# Mutating a nanobody against an Intrasporangiaceae endonuclease domain

The starting design was a 125-residue nanobody (VHH), modelled against an endonuclease domain-containing protein from Intrasporangiaceae. The target sequence may represent just one domain of that protein.

Target: MGESRARLVLVELGLDVRSQVAIYDDDGDFVGRVDFLVDGDVVVEFDGAVKYDGAEGRDALVAEKIREDRLRALGYRVIRLTWADLDRPSYVAGLIRRARGS

Starting design: QVQLQESGGGLVQAGGSLRLSCAASGHERILLAMGWFRQAPGKEREFVGAILANGRRKSYADSVKDRFTISRDNAKNTVYLEMNNLKPEDTAVYYCAASDEVPGRWYDGDGYDYWGQGTQVTVSS

The predicted pose of the binder on its target:
């Protein structure tokens, strides 16, 4: 499972990694359960191969963007990792560092 | 186990300022929420303010939001409360609280896993 590999990559970088973190907005409404919360600040999602086609595919993509926008509006930084990224730990570290600096 | 230690309390004249600190020890991880509650004699404990680990999500009780400022230093696992324009009504024991989870309701004390012993703040008229 790519999520398990992603966790190992993040932990091996020496980061504070929390898995499957529930995020609520300021009204107490559930926003989403994120794959990882790194150092309490950066949401890291593993973007497995999900094929989007037709209207259902577009709706899913829009829903994912809305969720991501809600997370960013709450002050979280959000990055997505692919399978290729999991073989590049230094690149992953760079993504997280840049996400914090933005 | 996580231990929280408050400091900075004391006696101050109305209109004055104090800065409280609360340092967390006994764990390796960033606490996802840290905050302050207070309890005056004969009253229920009430929410003062809290801040999440990203340093950008904050909440304050209405009675203090224009006078108190919360901040944190994740490298030290420490939360601060700057209290300005203090009033006799702010007299209370101030408790530090922290959680390993992002709380769904910030003002609800049941959402916090760890508590300090408290520090007395007394505001004289």
């Amino acid at each position: 499972m790519g999520e398990s590999r992603a966790r190992l990559v993040l932990v091996e970088l020496g980061l504070d990694v929390r898995s499957q973190v529930a995020i609520y907005d300021d009204d107490g409404d559930f926003v989403g359960r994120v794959d990882f919360l790194v150092d309490g600040d950066v949401v890291v999602e593993f973007d497995g191969a999900v094929k989007y086609d037709g209207a259902e595919g577009r709706d899913a993509l829009v829903a994912e963007k809305i969720r991501e926008d809600r997370l960013r509006a709450l002050g979280y930084r959000v990055i997505r990792l692919t399978w290729a990224d999991l073989d590049r730990p230094s690149y992953v570290a760079g993504l997280i560092r840049r996400a914090r600096g933005s | 186990q996580v231990q929280l230690q408050e400091s900075g309390g004391g006696l101050v004249q109305a209109g004055g300022s104090l800065r409280l600190s609360c340092a967390a020890s006994g764990h390796e991880r960033i606490l996802l929420a840290m905050g302050w509650f207070r309890q005056a004699p004969g009253k229920e404990r009430e929410f003062v303010g809290a801040i999440l680990a990203n340093g950008r999500r904050k909440s304050y009780a209405d009675s203090v939001k224009d006078r108190f400022t919360i901040s944190r230093d994740n490298a030290k696992n420490t939360v601060y409360l700057e209290m300005n324009n203090l009033k006799p009504e702010d007299t209370a024991v101030y408790y530090c609280a922290a959680s390993d989870e992002v709380p769904g309701r910030w003002y609800d004390g049941d959402g916090y896993d760890y508590w300090g012993q408290g520090t007395q703040v007394t505001v004289s008229s």

Numbering runs sequentially along each chain and follows no antibody scheme. Every structure and binding outcome here was computed, and none was measured.

All three of the binder's CDR loops met the target. In CDR1, R29 formed a salt bridge with target D16 but lay close to the like-charged target R18. The backbone of I30 hydrogen-bonded to both, and L32 rested against target R18 and L37.

In CDR2, A53 sat against target G40, and N54 made a backbone-to-backbone hydrogen bond with it. R56 paired with target D41, while R57 paired with target D26 and lay across target L74 and Y76. From CDR3, D100 held target R18 through a salt bridge and a backbone hydrogen bond.

Each variant was built from, and compared with, the best design up to that point, called the working design.

## E to A at position 28

The call for E to A at position 28 was that predicted binding stayed about flat. Neither side chain made a lasting contact with the target, so this CDR1 position apparently had little to lose. The working design kept E28.

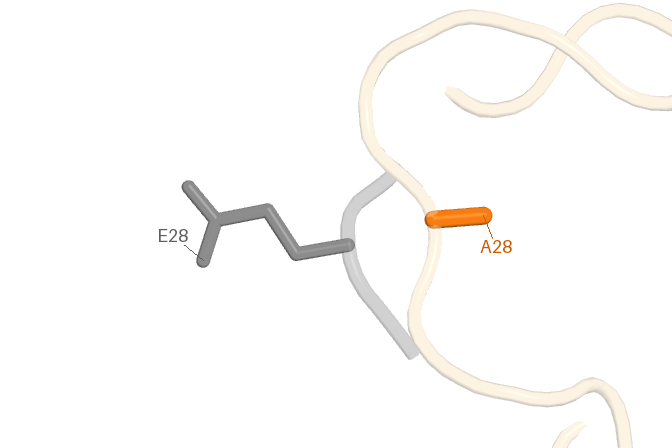
Binder E to A at position 28, with the old side chain gray and the new one orange; target residues, blue in these close-ups, are too distant to be drawn here. Dashes in these pictures mark polar contacts in a single prediction; the text counts only contacts that most of the models share.

## D to E at position 100

D to E at position 100 was likely neutral for binding, relative to the working design. The longer acid kept the backbone hydrogen bond to target R18 but lost the salt bridge, suggesting that this ion pair was not essential by itself. D100 stayed.

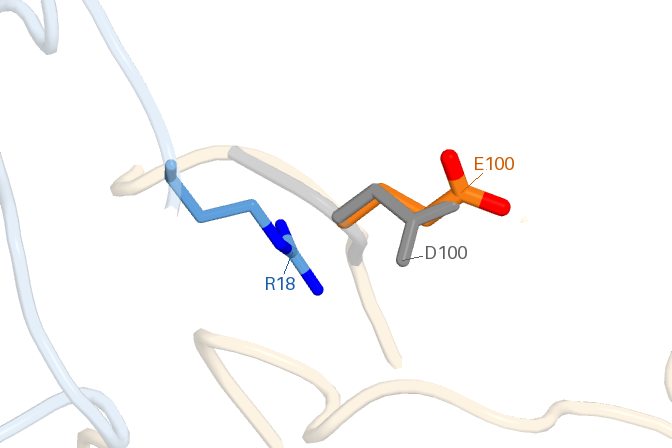
Binder D to E at position 100, with target R18.

## D to Y at position 100

With D to Y at position 100, modelled binding worsened. Like glutamate, tyrosine kept only the backbone hydrogen bond to target R18, so the missing salt bridge cannot be the whole explanation. Its bulk, or the removal of negative charge beside an arginine, may have mattered. The mutation was dropped.

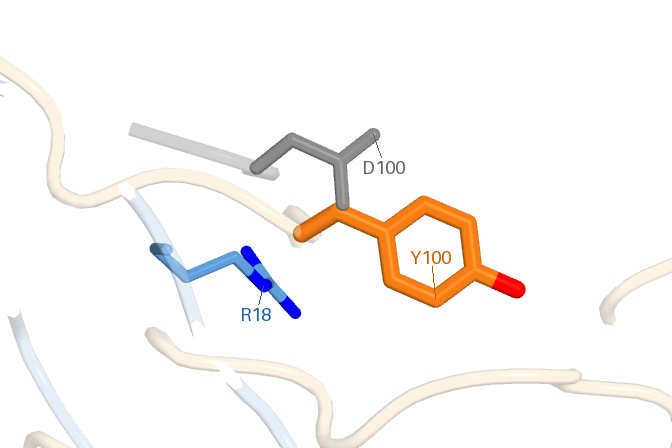
Binder D to Y at position 100, with target R18.

## R to G at position 56

For R to G at position 56, the prediction was little change in binding. Glycine gave up the salt bridge with target D41 and a hydrogen bond to the target G75 backbone, while binder N54 gained contact with target Y76. It also removed a positive charge near target R77, so losses and gains may have cancelled. R56 was retained.

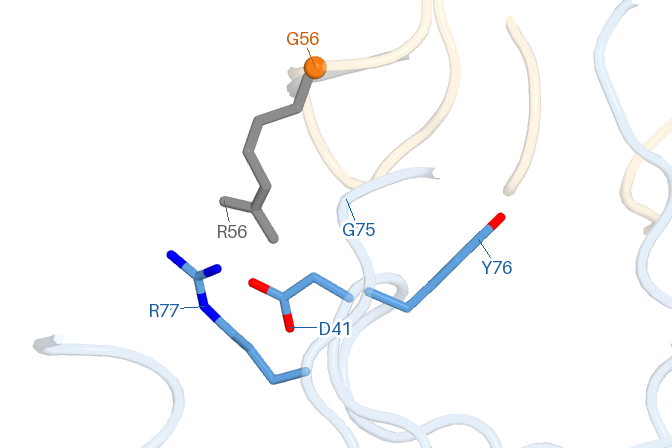
Binder R to G at position 56, with target D41, G75, Y76 and R77.

## G to R at position 104

G to R at position 104 was expected to benefit binding. In CDR3, glycine had only grazed target Y24, D25 and G28. Arginine lay against Y24 and G28 and hydrogen-bonded to the G28 backbone, its long side chain plausibly reaching surface that glycine could not. R104 entered the working design.

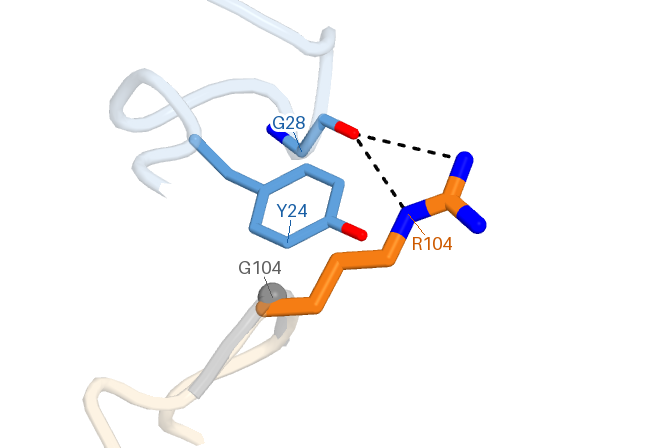
Binder G to R at position 104, with target Y24 and G28.

## V to D at position 102

When V became D at position 102, computed binding worsened. Valine had loosely touched a largely hydrophobic patch formed by target V21, A22, I23, L37 and Y76. Aspartate instead contacted target Y24 and hydrogen-bonded to its backbone, while binder N54 lost a hydrogen bond to target G75 and binder R104 lost its packing against target G28. Stripping water from a charge in such nonpolar surroundings probably cost more than the new bond returned. V102 stayed.

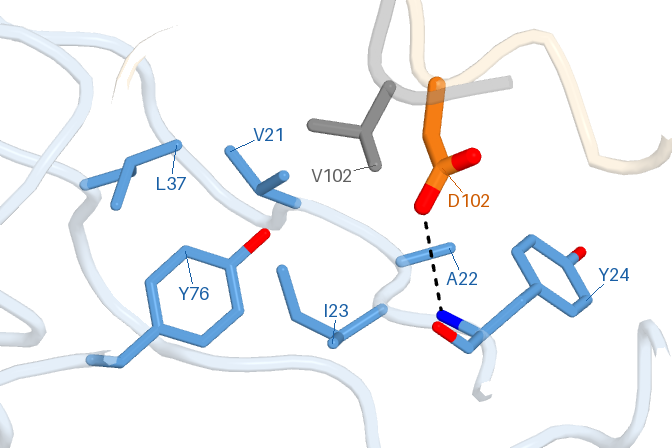
Binder V to D at position 102, with target V21, A22, I23, Y24, L37 and Y76.

## R to I at position 56

After R to I at position 56, predicted binding went up. Isoleucine stayed against target G75, although the salt bridge with target D41 disappeared, as did the hydrogen bonds from binder positions 54 and 56 to the G75 backbone. Like glycine, it removed the charge near target R77, but it also preserved the packing, which may explain why it fared better. I56 was carried forward.

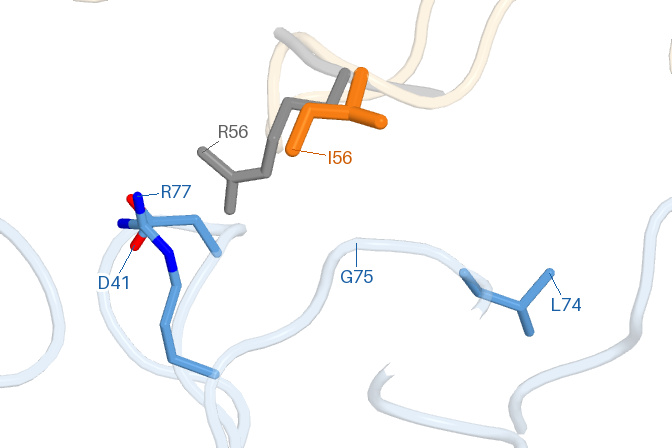
Binder R to I at position 56, with target D41, L74, G75 and R77.

## R to A at position 104

R to A at position 104 appeared neutral for modelled binding. Alanine still met target Y24 but lost contact with target G28. Elsewhere, binder D100 settled against target R18, while binder R29 lost its salt bridge with target D16 and came near target R7. The G28 contacts thus seemed dispensable in this setting. The working design kept R104.

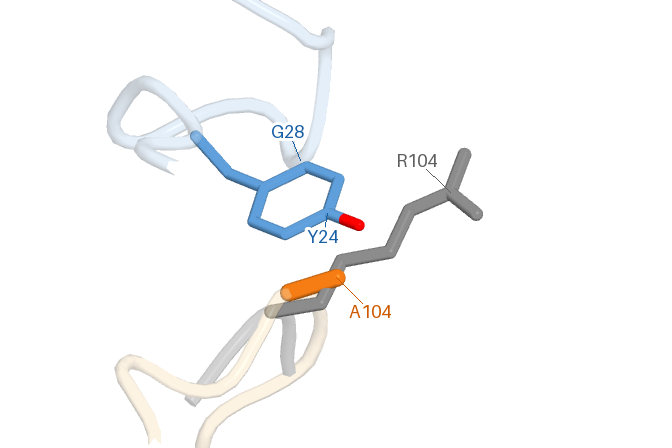
Binder R to A at position 104, with target Y24 and G28.

## R to N at position 104

With R to N at position 104, binding was predicted to weaken. Asparagine kept the contact with target Y24 and lost those with target G28. Alanine had done the same without penalty, so these contacts do not explain the difference. The mutation was discarded.

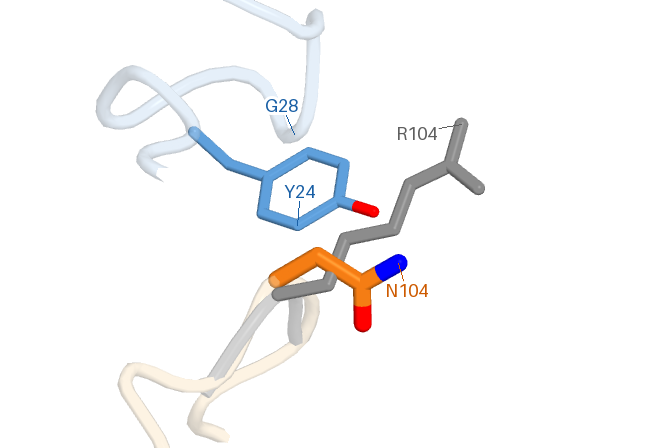
Binder R to N at position 104, with target Y24 and G28.

## A to H at position 53

The call for A to H at position 53 was a steep drop in predicted binding. Alanine had fitted against target G40, whereas histidine merely brushed target D39. Binder N54 lost its backbone bond to G40 and its contact with target Y76, and binder R29 lost its salt bridge with target D16. The ring was probably too large for this close approach and displaced CDR2. A53 stayed.

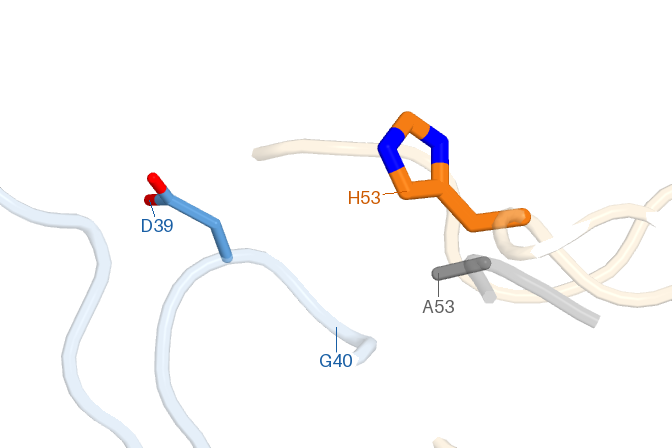
Binder A to H at position 53, with target D39 and G40.

## V to I at position 102

V to I at position 102 was likely beneficial for binding. Isoleucine made light contact with much the same hydrophobic patch, now including target Y24 but not target L37. Binder D100 gained packing against target R18, and binder R29 lost its salt bridge with target D16. The extra carbon may have filled the space better, though the contacts give no clear explanation. I102 joined the working design.

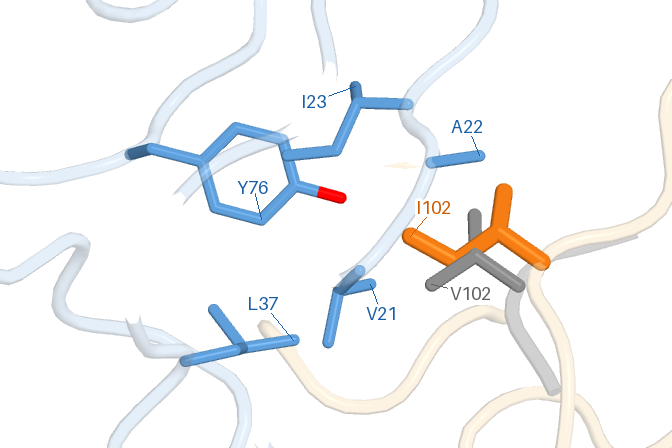
Binder V to I at position 102, with target V21, A22, I23, L37 and Y76.

## R to N at position 104, alongside I102

When R to N at position 104 was tried with I102 in place, computed binding worsened. Asparagine again touched target Y24 without reaching target G28, and binder D100 lost its packing against target R18. The penalty therefore held with either residue at position 102, and R104 remained.

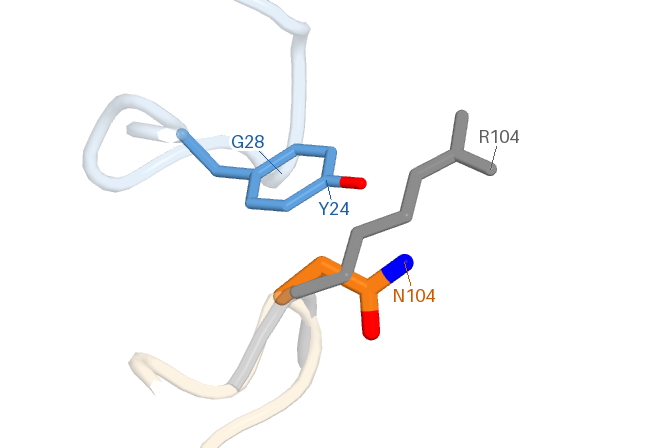
Binder R to N at position 104, with target Y24 and G28.

## N to R at position 54

For N to R at position 54, predicted binding went down. Arginine formed salt bridges with target D39 and D41, but came close to the target's own R100 and lost the backbone hydrogen bonds to target G40 and L74. Binder I56 gained contact with target D41 and Y76, while binder L32, A53 and D100 lost packing against target L37, G40 and R18, respectively. The new ion pairs seem to have come at the expense of the wider fit, and N54 was kept.

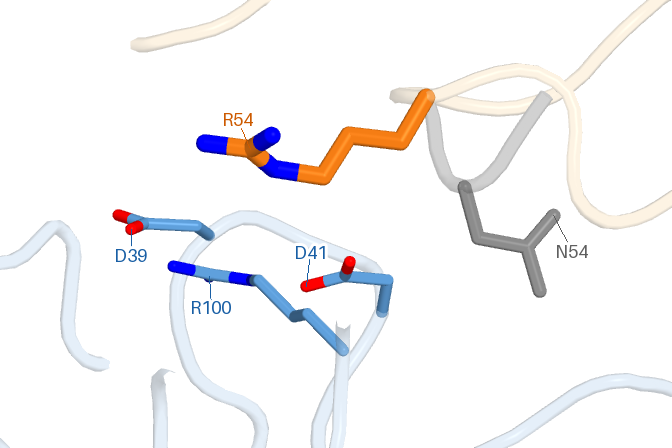
Binder N to R at position 54, with the old binder laid onto the new pose and target D39, D41 and R100 drawn.

## R to G at position 104

R to G at position 104 was expected to be detrimental to binding. Glycine only skimmed target Y24 and G28, and a new contact between binder R57 and target D25 apparently did not compensate. This agreed with the earlier gain from the opposite mutation, and R104 stayed.

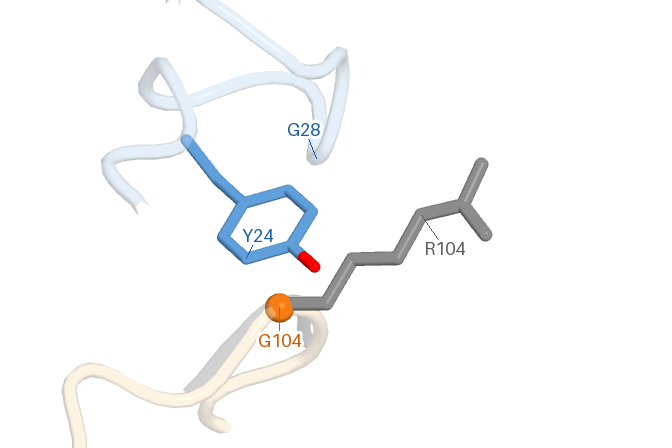
Binder R to G at position 104, with target Y24 and G28.

## R to T at position 57

With R to T at position 57, modelled binding worsened sharply. Arginine had paired with target D26, hydrogen-bonded to target Y76 and the Y24 backbone, and rested on target L74 and Y76. Threonine managed only a hydrogen bond to the L74 backbone.

Binder R29 regained its salt bridge with target D16, but binder R104 let go of target G28 and binder D100 lost packing against target R18. Arginine's long stem and charged tip probably anchored this area in a way that threonine could not. R57 was retained.

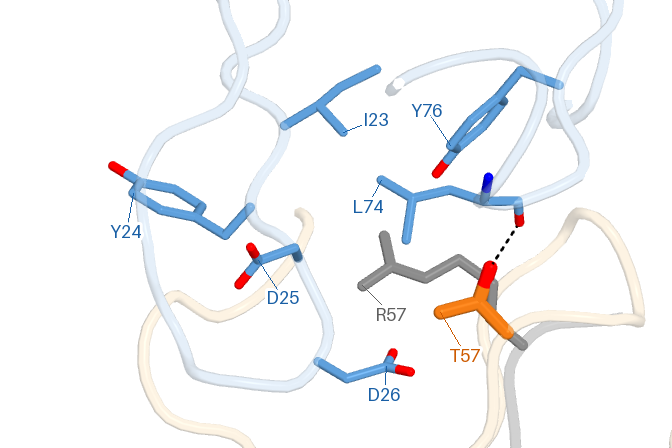
Binder R to T at position 57, with target I23, Y24, D25, D26, L74 and Y76.

## R to Q at position 29, A to S at position 53 and G to R at position 55

For R to Q at position 29, A to S at position 53 and G to R at position 55 together, predicted binding went up. Q29 kept arginine's contacts with target V17 and R18, added packing and a hydrogen bond with target D16, and placed no positive charge beside R18. S53 stayed against target G40 and hydrogen-bonded to its backbone. Where G55 had made no lasting contact, R55 formed a salt bridge with target D41. Binder L32 lost contact with target L37.

Each mutation could have helped, but none was tested alone, so the credit belongs to the set. All three were kept.

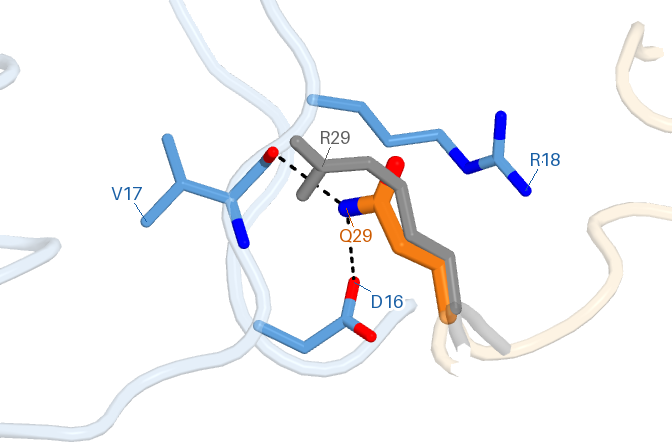
Binder R to Q at position 29, with target D16, V17 and R18.

## The resulting design

The best design overall carried Q29, S53, R55, I56, I102 and R104. It was predicted to bind far better than the starting design, and its interface was modelled with confidence.

Final design: QVQLQESGGGLVQAGGSLRLSCAASGHEQILLAMGWFRQAPGKEREFVGAILSNRIRKSYADSVKDRFTISRDNAKNTVYLEMNNLKPEDTAVYYCAASDEIPRRWYDGDGYDYWGQGTQVTVSS

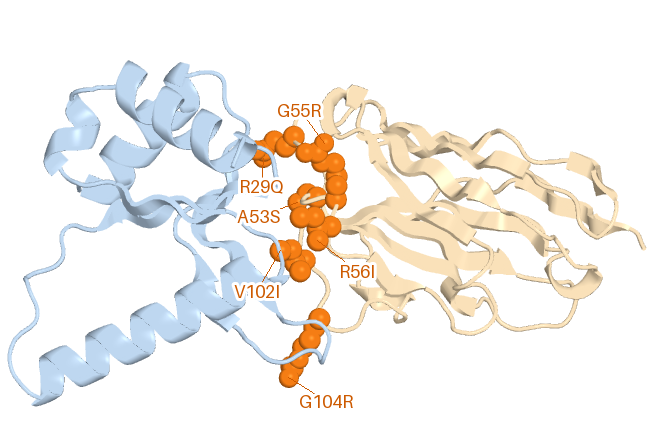
The whole final complex, with the target pale blue, the binder pale orange and the side chains that differ from the start as orange spheres.

## What this target wants from a binder

The predictions favored a close fit of CDR2 against target G40, with a small residue at binder position 53 and N54 making its backbone hydrogen bond. They strongly favored keeping binder R57, which spanned target Y24, D26, L74 and Y76. Beside target G75 and R77, hydrophobic I56 fared better than arginine.

In CDR3, they favored isoleucine at position 102, against target I23, and arginine at position 104, against target Y24 and G28, although alanine was tolerated there. Either acid suited position 100, opposite target R18. Binder I30 and L32 also contacted R18 but were never varied, and Q29, S53 and R55 were supported only as a group.

The predictions argued against a bulky ring at binder position 53 or 100, arginine at 54, a short replacement such as threonine at 57, an acid at 102, and glycine or asparagine at 104. Although the target offered many acidic residues, new salt bridges did not ensure better predicted binding, which appeared to depend more on preserving the fit of the loops.